The target is the C-terminal domain-containing protein of the GreA/GreB transcription elongation factor family from Mucilaginibacter, and the sequence shown may be one domain of it. The binder is a nanobody, a single antibody domain that reaches its target mostly through three loops, CDR1, CDR2 and CDR3. Every structure here is predicted, and every change in binding is a computer model's judgement of that predicted interface, not a measurement.

Target: MRTIPLILTKEEYKLLTDQYESVTTPVFNKQKLFQELKDAKIVGPQSMPLNVVSSNSDVLIWNINKNQTFSISIVAEDSPERGTNKIRVTDPIVVALLGYPAGAMTEWEMKDGINKFKVISVGQGRVDDALAGHHRS
Starting design: QVQLVESGGGLVQPGGSLRLSCAASRSIFSFNVMGWYRQAPGKERESVASHGIGVPNNYADSVKGRFTISRDNAKNTVYLQMNSLKPEDTAVYYCTTFNLRSGDSSWGQGTQVTVSS

Predicted starting complex, target first:
Amino acid sequence: MRTIPLILTKEEYKLLTDQYESVTTPVFNKQKLFQELKDAKIVGPQSMPLNVVSSNSDVLIWNINKNQTFSISIVAEDSPERGTNKIRVTDPIVVALLGYPAGAMTEWEMKDGINKFKVISVGQGRVDDALAGHHRS
Amino acid sequence: QVQLVESGGGLVQPGGSLRLSCAASRSIFSFNVMGWYRQAPGKERESVASHGIGVPNNYADSVKGRFTISRDNAKNTVYLQMNSLKPEDTAVYYCTTFNLRSGDSSWGQGTQVTVSS
């Protein structure tokens, strides 16, 4: 579906390759990963464009099928998890979007079926200036 | 699997108000995007409101300014406050959830809202 290759670090490329090889990954997702990984561009972390979803990004996402918008903060598996929007790099929503730039759309088969996502914006994983208290509501 | 049970529907006159409740069988405060949909007879199901994670709540244009979604995490409950009701709001209203970690979703069985004089 996309005409522009994913931009990935070596570590992110390995993560997606592991997902492609996993027996639990749906056939639809394997087919998508095969096409995406074939043409992926591998970059160093310091060369990762600021508008591309990476393993430390904050991402604003629109789930088109559900007409729902949400923001996630992507964290590594070994990072302390805090708050309700800290999503591991290995969780399905992140695997679906890794390497895509802001404005891109892609489909991914979730447990409830195929969903179409749009990456609305991508930011750095900054800690908010006023992080206390926001996690309670 | 999260089970969702809606309540608070009923018959109301145009201009009236109702508050719908959606009780979840387990915690919904982590990773769940909650939403309300409705389906009128003979029509497609449509999104009405969503309680975003990390973003403002979102509403269908037809209900903006009249409906408000809210969440009480301690009670595992989501609400839809519906004001200035119109006959075209008549529908079965469904609560939904989408889990950002697992990709699972759930739907309630629905509650009927009828707006008629």
């Amino acid at each position: 579906m996309r005409t522009i290759p994913l931009i990935l670090t070596k570590e992110e490329y390995k993560l997606l390759t592991d997902q492609y090889e996993s027996v639990t990954t749906p056939v639809f997702n394997k087919q998508k990963l095969f096409q995406e990984l074939k043409d992926a561009k591998i970059v160093g972390p310091q060369s990762m464009p600021l508008n591309v979803v990476s393993s430390n990004s904050d991402v604003l996402i629109w789930n088109i099928n559900k007409n729902q918008t949400f923001s996630i903060s992507i964290v590594a598996e070994d990072s302390p998890e805090r708050g309700t929007n800290k999503i591991r790099v290995t969780d399905p929503i992140v695997v679906a979007l890794l390497g895509y730039p802001a404005g891109a759309m892609t489909e991914w088969e979730m447990k409830d079926g195929i969903n179409k996502f749009k990456v609305i914006s991508v930011g750095q994983g900054r800690v908010d200036d006023a992080l206390a208290g926001h996690h309670r509501s | 699997q999260v089970q969702l049970v809606e309540s608070g529907g009923g018959l109301v006159q145009p201009g009236g108000s109702l508050r719908l409740s959606c009780a979840a069988s387990r915690s919904i405060f982590s990773f769940n995007v909650m939403g309300w949909y409705r389906q009128a007879p003979g029509k497609e199901r449509e999104s009405v409101a969503s309680h975003g994670i990390g973003v403002p709540n979102n509403y269908a244009d037809s209900v903006k300014g009249r409906f408000t979604i809210s969440r009480d995490n301690a009670k595992n409950t989501v609400y839809l406050q519906m004001n200035s009701l119109k006959p075209e709001d008549t529908a079965v209203y469904y609560c939904t959830t989408f889990n950002l970690r697992s990709g699972d979703s759930s739907w309630g069985q629905g509650t009927q809202v009828t707006v008629s004089s």

Residues are numbered sequentially along each chain. In the starting design, CDR1 sets Phe31 against the target's Ile87 and Val33 against its Gln68 and Phe70. CDR2 lies along the same target strand: Val55 covers Thr69 and Phe70, and the backbone of Ile53 hydrogen-bonds to that of Ser71. CDR3 brings Phe98 to Lys66, Leu100 to Phe70, and two charged residues to opposite charges: Arg101 to Asp91 and Asp104 to Lys111. This design is the first incumbent.

What does F98K+S105V do to CDR3? Phe98 rests on the target's Lys66, while Ser105 hydrogen-bonds to Asp112. The design comes out far behind in the prediction, so the incumbent stays. The model settles on no trustworthy placement, so there are no new contacts to read. One plausible problem is charge: Lys98 would bring a second positive group towards Lys66.

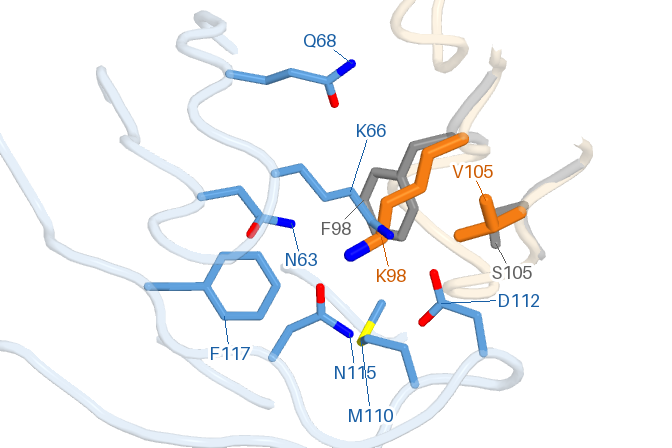
Close-up of F98K+S105V laid onto the earlier design's pose, near target residues Lys66, Asp112 and Phe117, with old side chains gray, new ones orange and the target blue. Here and below, any dashes link polar atoms that lie close in one sampled model; the discussion ignores those that don't recur across predictions.

How does the starting design respond to N58S+R101L? Asn58, in CDR2, only grazes the target's Asn67. Arg101 does more, lying over Ile87 and Arg88 and forming a salt bridge with Asp91. This design ranks far worse, and the incumbent is kept. Again the predicted placement is too uncertain to interpret. Leucine cannot replace arginine's positive charge opposite Asp91, which may contribute.

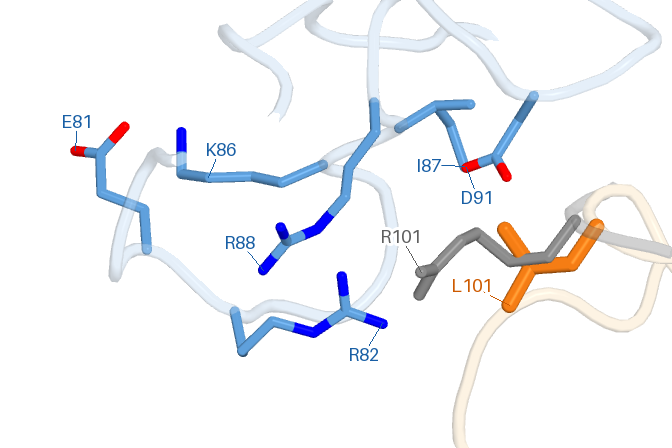
Close-up of R101L, with target residues Ile87, Arg88 and Asp91 among those drawn.

Would L100I+S102D suit CDR3? Leu100 sits against the target's Phe70, and Ser102 merely skims Pro92 and Lys111. The modelled interaction gets stronger, and this design becomes the incumbent. Ile100 now touches Ile87 as well as Phe70, and residue 102 forms a backbone-to-backbone hydrogen bond with Lys111. Arg101 and Gly103 gain similar bonds with Ile93 and Asp112, although Asp104 loses its salt bridge. A negative charge at 102 probably suits the neighbourhood of Lys111, but the two swaps are not separated.

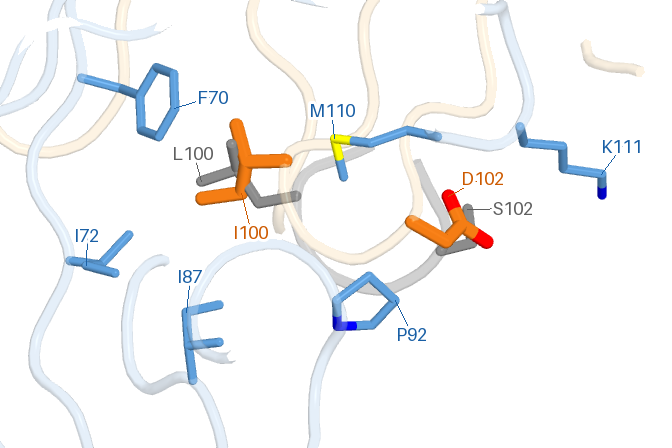
Close-up of L100I+S102D, with target residues Phe70, Ile87, Pro92 and Lys111 among those drawn.

What follows from F31T+I100L? In the incumbent, Phe31 lies against the target's Thr84 and Ile87, and Ile100 against Phe70 and Ile87. The design is expected to be a far weaker binder and is set aside. Thr31 just grazes Ile87, and Leu100 keeps Phe70 alone. The likely cost is lost hydrophobic contact around Ile87, to which either swap could contribute.

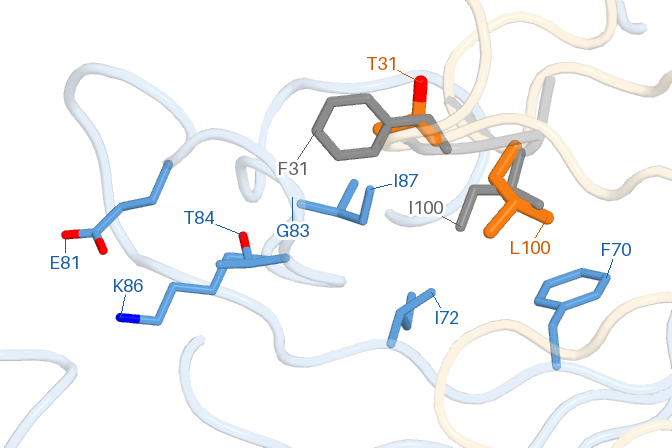
Close-up of F31T+I100L, with target residues Phe70, Thr84 and Ile87 among those drawn.

Can G54V+R101S hold the site? Gly54 hardly meets the target's Ser71. Arg101 covers Ile87, pairs with Asp91 and hydrogen-bonds through its backbone to Ile93. The change is computed to be strongly unfavorable, so the incumbent remains. The binder shifts: Val54 reaches Asn85 and Ser30 finds backbone hydrogen-bonding partners at Gly83 and Thr84, but Val33 leaves Gln68 and Phe70. Ser101 keeps only the bond to Ile93. Serine has no charge to offer Asp91, a probable part of the loss.

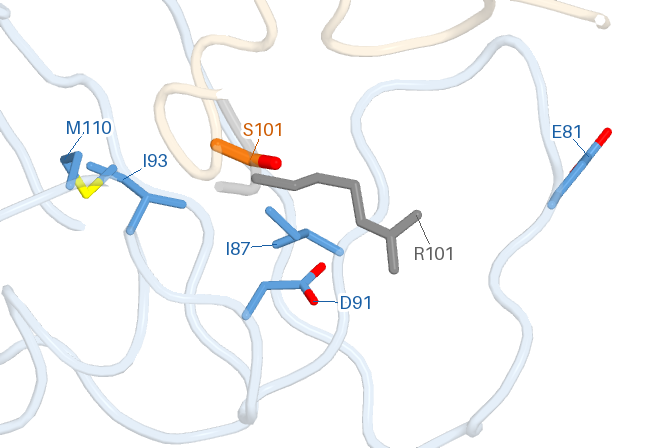
Close-up of R101S, with target residues Ile87, Asp91 and Ile93 among those drawn.

Is V33H+F98Y a useful pair? Val33 touches the target's Gln68 and Phe70, while Phe98 covers Lys66, Asn115 and Phe117. The design falls far behind in the prediction and is not carried forward. Tyr98 gains a hydrogen bond to Asn63 and contact with Asp112, yet gives up Asn115 and Phe117; His33 keeps only Phe70. Both swaps add polarity where the old side chains were purely hydrophobic, which may be why the new hydrogen bond does not compensate.

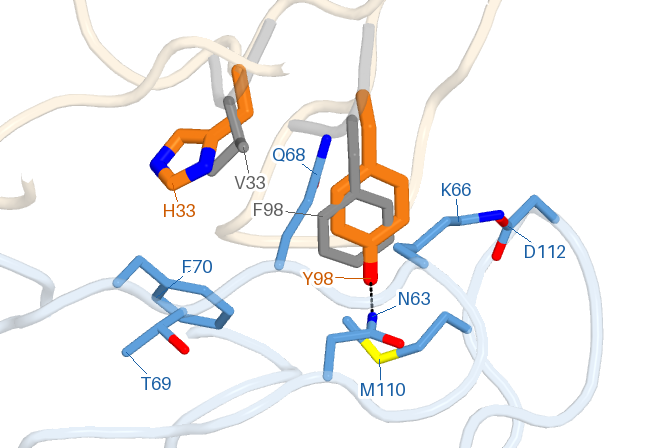
Close-up of V33H+F98Y, with target residues Asn63, Lys66, Gln68 and Phe70 among those drawn.

What if Arg101 becomes aromatic, in I53V+R101F? Ile53 rests on the target's Asn85 and shares a backbone hydrogen bond with Ser71; Arg101 has its contact with Ile87, its salt bridge with Asp91 and its backbone bond to Ile93. The design ranks far worse, leaving the incumbent in place. Val53 preserves both of the old contacts. Phe101 still covers Ile87 and Asp91 but loses the salt bridge and the link to Ile93, so suspicion falls on 101, where phenylalanine is uncharged.

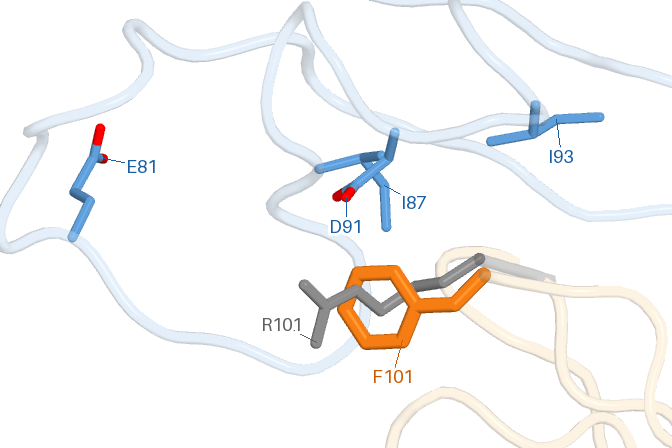
Close-up of R101F, with target residues Ile87, Asp91 and Ile93 among those drawn.

What do two large aromatic residues do in S30Y+G103W? Ser30 scarcely meets the target's Thr84, and Gly103 offers a backbone hydrogen bond to Asp112. This design comes out ahead in the prediction and is the new incumbent. The pose shifts. Tyr30 lies on Thr84 and Asn85, while Trp103 spreads over Lys66, Ile93, Met110, Lys111 and Phe117 and hydrogen-bonds to Asp112. Ile53 loses its contacts with Ser71 and Asn85. The broader aromatic surface may help, though the pair does not show which residue matters more.

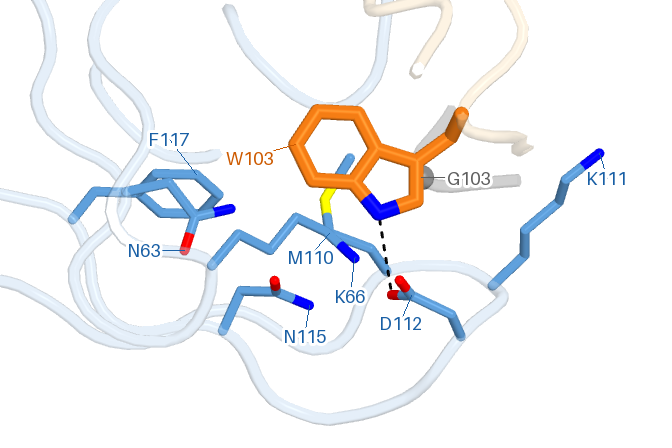
Close-up of G103W, with target residues Lys66, Met110, Asp112 and Phe117 among those drawn.

What happens with W103G+D104E? Trp103 has the wide contacts just described, and Asp104 has no steady contact with the target. The modelled interaction gets weaker, though not drastically, and the incumbent stands. Gly103 returns to a backbone hydrogen bond with Asp112, while Glu104 forms a salt bridge with Lys111. The binder shifts, with some contacts gained and others lost. These contacts do not settle which swap causes the drop.

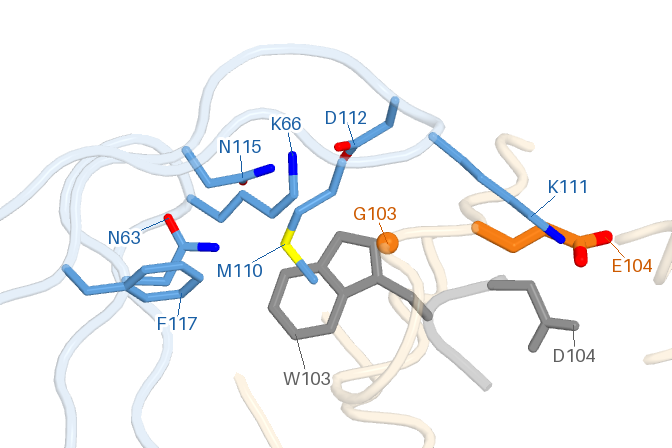
Close-up of W103G+D104E, with target residues Lys66, Lys111, Asp112 and Phe117 among those drawn.

How much does V33I+V55A change? Val33 touches the target's Gln68; Val55 covers Leu60, Thr69 and Phe70. The prediction puts this design level with the incumbent, which is retained. Ile33 adds Phe70, Ala55 drops Leu60, and the binder's Pro56 picks Leu60 up. Small hydrophobic gains and losses may simply balance.

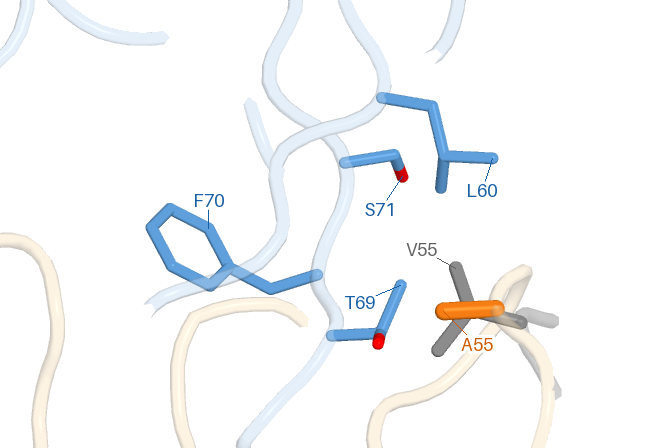
Close-up of V55A, with target residues Leu60, Thr69, Phe70 and Ser71 drawn.

Would polar side chains serve in Y30N+I100R? Tyr30 lies on the target's Thr84 and Asn85, and Ile100 on Phe70. The design is expected to be a much weaker binder, so nothing is carried forward. The model gives no dependable placement. Replacing hydrophobic Ile100 with charged arginine beside Phe70 is a likely difficulty, but Tyr30 is missing too.

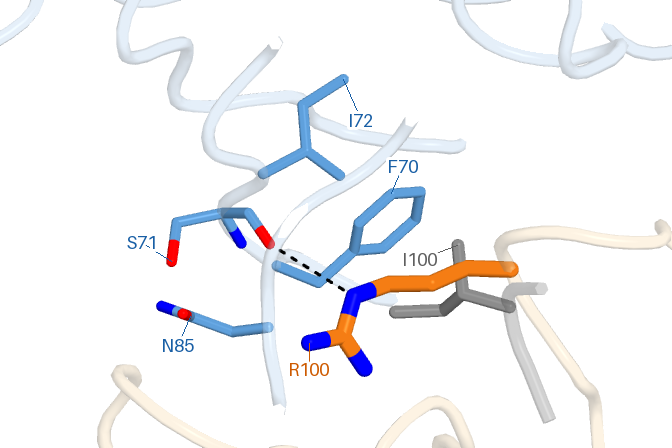
Close-up of I100R, with target residues Phe70, Ser71, Ile72 and Asn85 drawn.

What does Y30L+N58S+I100V do across all three loops? Tyr30 holds its place on the target's Thr84 and Asn85, Ile100 touches Phe70, and Asn58 now hydrogen-bonds to Asn67 and Thr69. The result is computed to be very unfavorable, and the incumbent stays. Leu30 moves to Gly83, Val100 keeps Phe70, and Ser58 only brushes Thr69. Serine's shorter side chain may account for the lost hydrogen bonds, though not necessarily for the whole fall.

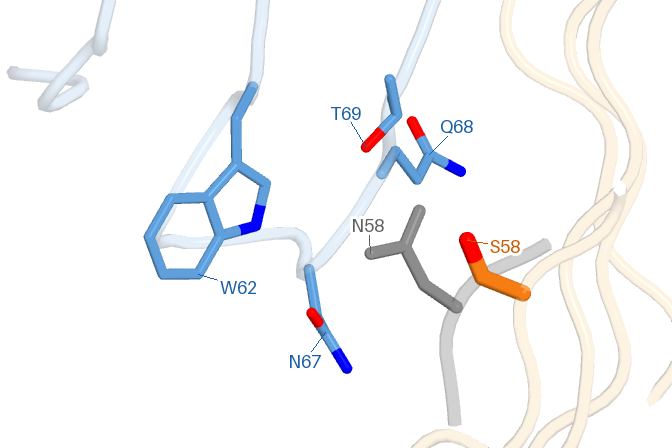
Close-up of N58S, with target residues Trp62, Asn67, Gln68 and Thr69 drawn.

Do more aromatics help in F29W+Y30W+D102N? Phe29 touches the target's Gly83, Tyr30 covers Thr84 and Asn85, and the backbone of Asp102 hydrogen-bonds to Lys111. The design ranks far worse than the incumbent, which remains. Trp29 finds no lasting contact, Trp30 moves to Arg82 and Gly83, and Asn102 barely meets Lys111. Losing the negative charge near Lys111 may hurt, but the pose also shifts.

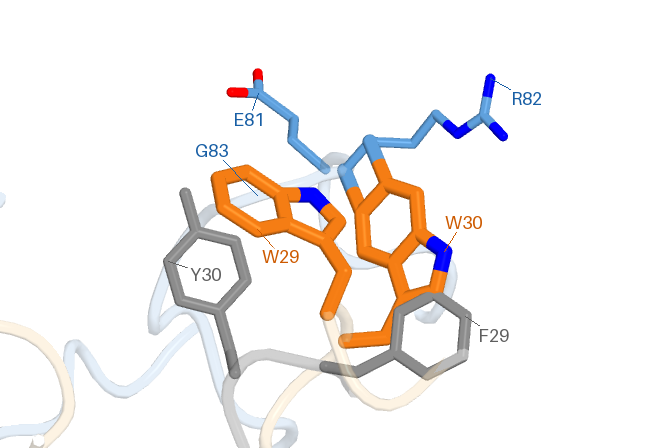
Close-up of F29W+Y30W, the old binder laid onto the new pose, with target residues Glu81, Arg82 and Gly83 drawn.

And Y30S+F98W? Tyr30 sits against the target's Thr84 and Asn85, and Phe98 against Lys66 and Gln68. The design lags far behind in the prediction; the incumbent is unchanged. Trp98 contacts Lys66 and Phe70 and hydrogen-bonds to Gln68, but Ser30 merely skims its surroundings. The small serine sacrifices tyrosine's aromatic surface, one plausible cost alongside the shifted pose.

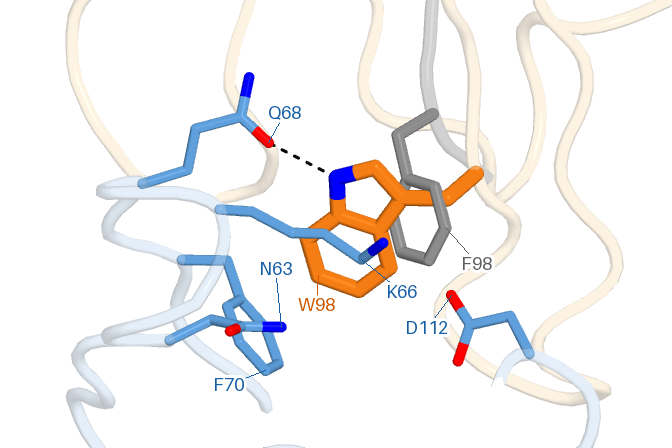
Close-up of F98W, with target residues Asn63, Lys66, Gln68 and Phe70 among those drawn.

How does F29W+N58D+I100T fare? Phe29 touches the target's Gly83, Ile100 touches Phe70, and Asn58 hydrogen-bonds to Asn67 and Thr69. It is predicted to bind far more weakly, and the incumbent is kept. Trp29 holds Gly83 and adds Arg82, and Thr100 keeps Phe70, but Asp58 has no steady contact. Trading a neutral amide for a negative charge may explain that local loss, if not the entire result.

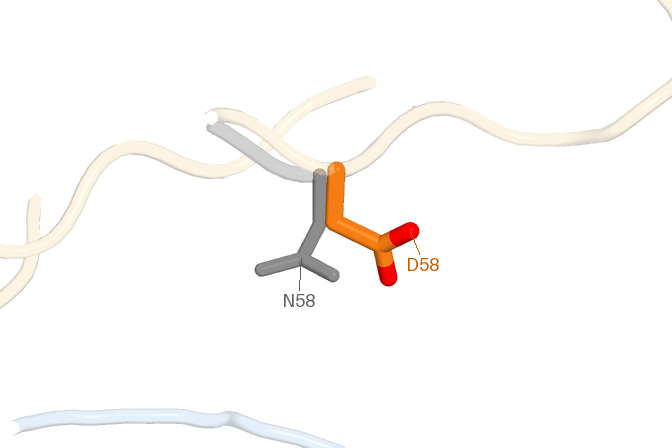
Close-up of N58D, the old binder laid onto the new pose, with no target residue close enough to be drawn.

What does F31I+V55A+W103G do to the incumbent? Phe31 covers the target's Thr84, Asn85, Lys86 and Ile87; Val55 covers Leu60, Thr69 and Phe70; Trp103 has its wide contacts around Asp112. The design ranks better and takes over as the incumbent. Ile31 barely meets Thr84, Ala55 leaves Leu60, and Gly103 recovers its backbone bond to Asp112. In the shifted pose, Ser47 hydrogen-bonds to the backbone of Lys66, and Ile53 regains its backbone pairing with Ser71. Contacts alone do not explain the gain, and no single swap can claim it.

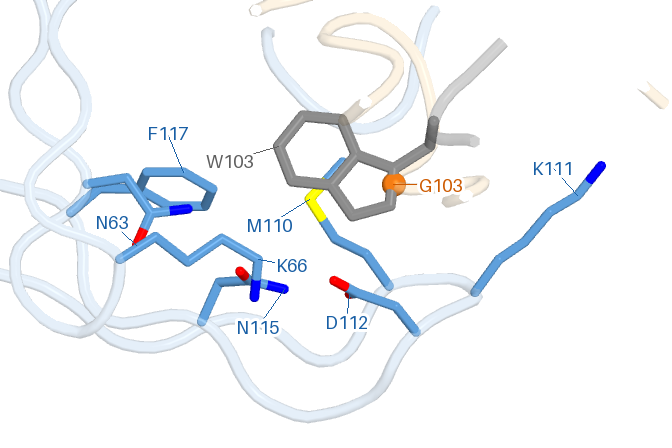
Close-up of W103G, with target residues Lys66, Met110, Lys111 and Asp112 among those drawn.

Does I53L+S105T alter the balance? Ile53 rests on the target's Asn85 and hydrogen-bonds through its backbone to Ser71, while Ser105 hydrogen-bonds to Asp112. The prediction barely separates this design from the incumbent, which stays. Leu53 keeps Ser71, adds a backbone bond with Thr69 and touches Phe70; Thr105 only grazes Asp112. The gains at 53 may offset the loss at 105.

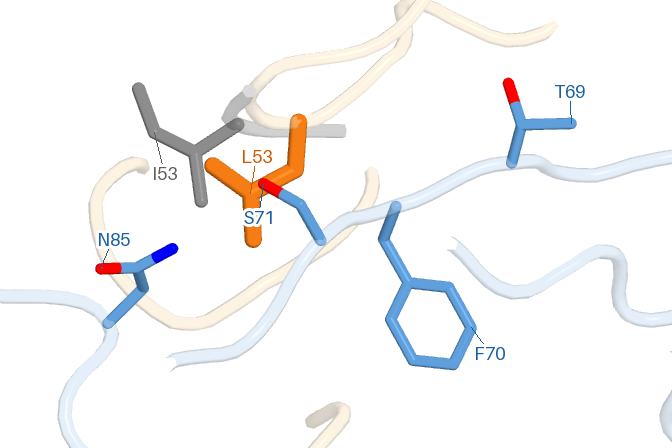
Close-up of I53L, with target residues Thr69, Phe70, Ser71 and Asn85 drawn.

The overall best is therefore the design that brought in F31I+V55A+W103G. Relative to the start it carries S30Y, F31I, V55A, L100I and S102D, with Gly103 restored, and it is expected to be a far stronger binder than the starting design.

Final design: QVQLVESGGGLVQPGGSLRLSCAASRSIFYINVMGWYRQAPGKERESVASHGIGAPNNYADSVKGRFTISRDNAKNTVYLQMNSLKPEDTAVYYCTTFNIRDGDSSWGQGTQVTVSS

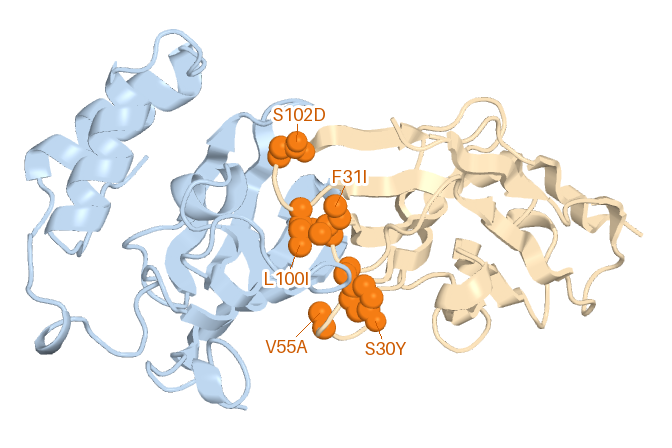
The whole final complex, with the target pale blue, the binder pale orange and the side chains that differ from the start shown as orange spheres.

What does this target want from a binder? The predictions favor a hydrophobic centre over the target's Phe70 and Ile87, ringed by well-placed polar and charged contacts. At 100, isoleucine looks best: designs with leucine, valine, threonine or arginine there in its place all fall far behind, though always with other swaps. At 98, phenylalanine is favored over lysine, tyrosine and tryptophan, with the same caution.

Arg101 appears to need its positive charge for Asp91; leucine, serine and phenylalanine all accompany large losses. Aspartate at 102 suits nearby Lys111. Asn58 can hydrogen-bond to Asn67 and Thr69, and neither serine nor aspartate keeps those bonds. Tyrosine is the favored residue at 30, since asparagine, leucine, tryptophan and serine all appear in much weaker predicted designs.

Other positions look more forgiving. Small hydrophobic residues serve at 33 and 55, isoleucine or leucine at 53, and serine or perhaps threonine at 105. Position 31 accepts isoleucine in the best design, while threonine appears only in a poor one. Position 103 remains open, because both tryptophan and glycine occur in designs that moved ahead. Above all, the predictions advise against removing the charge at 101, putting polar or charged groups against Phe70, or assuming that a larger aromatic residue or one extra hydrogen bond will improve the whole interface.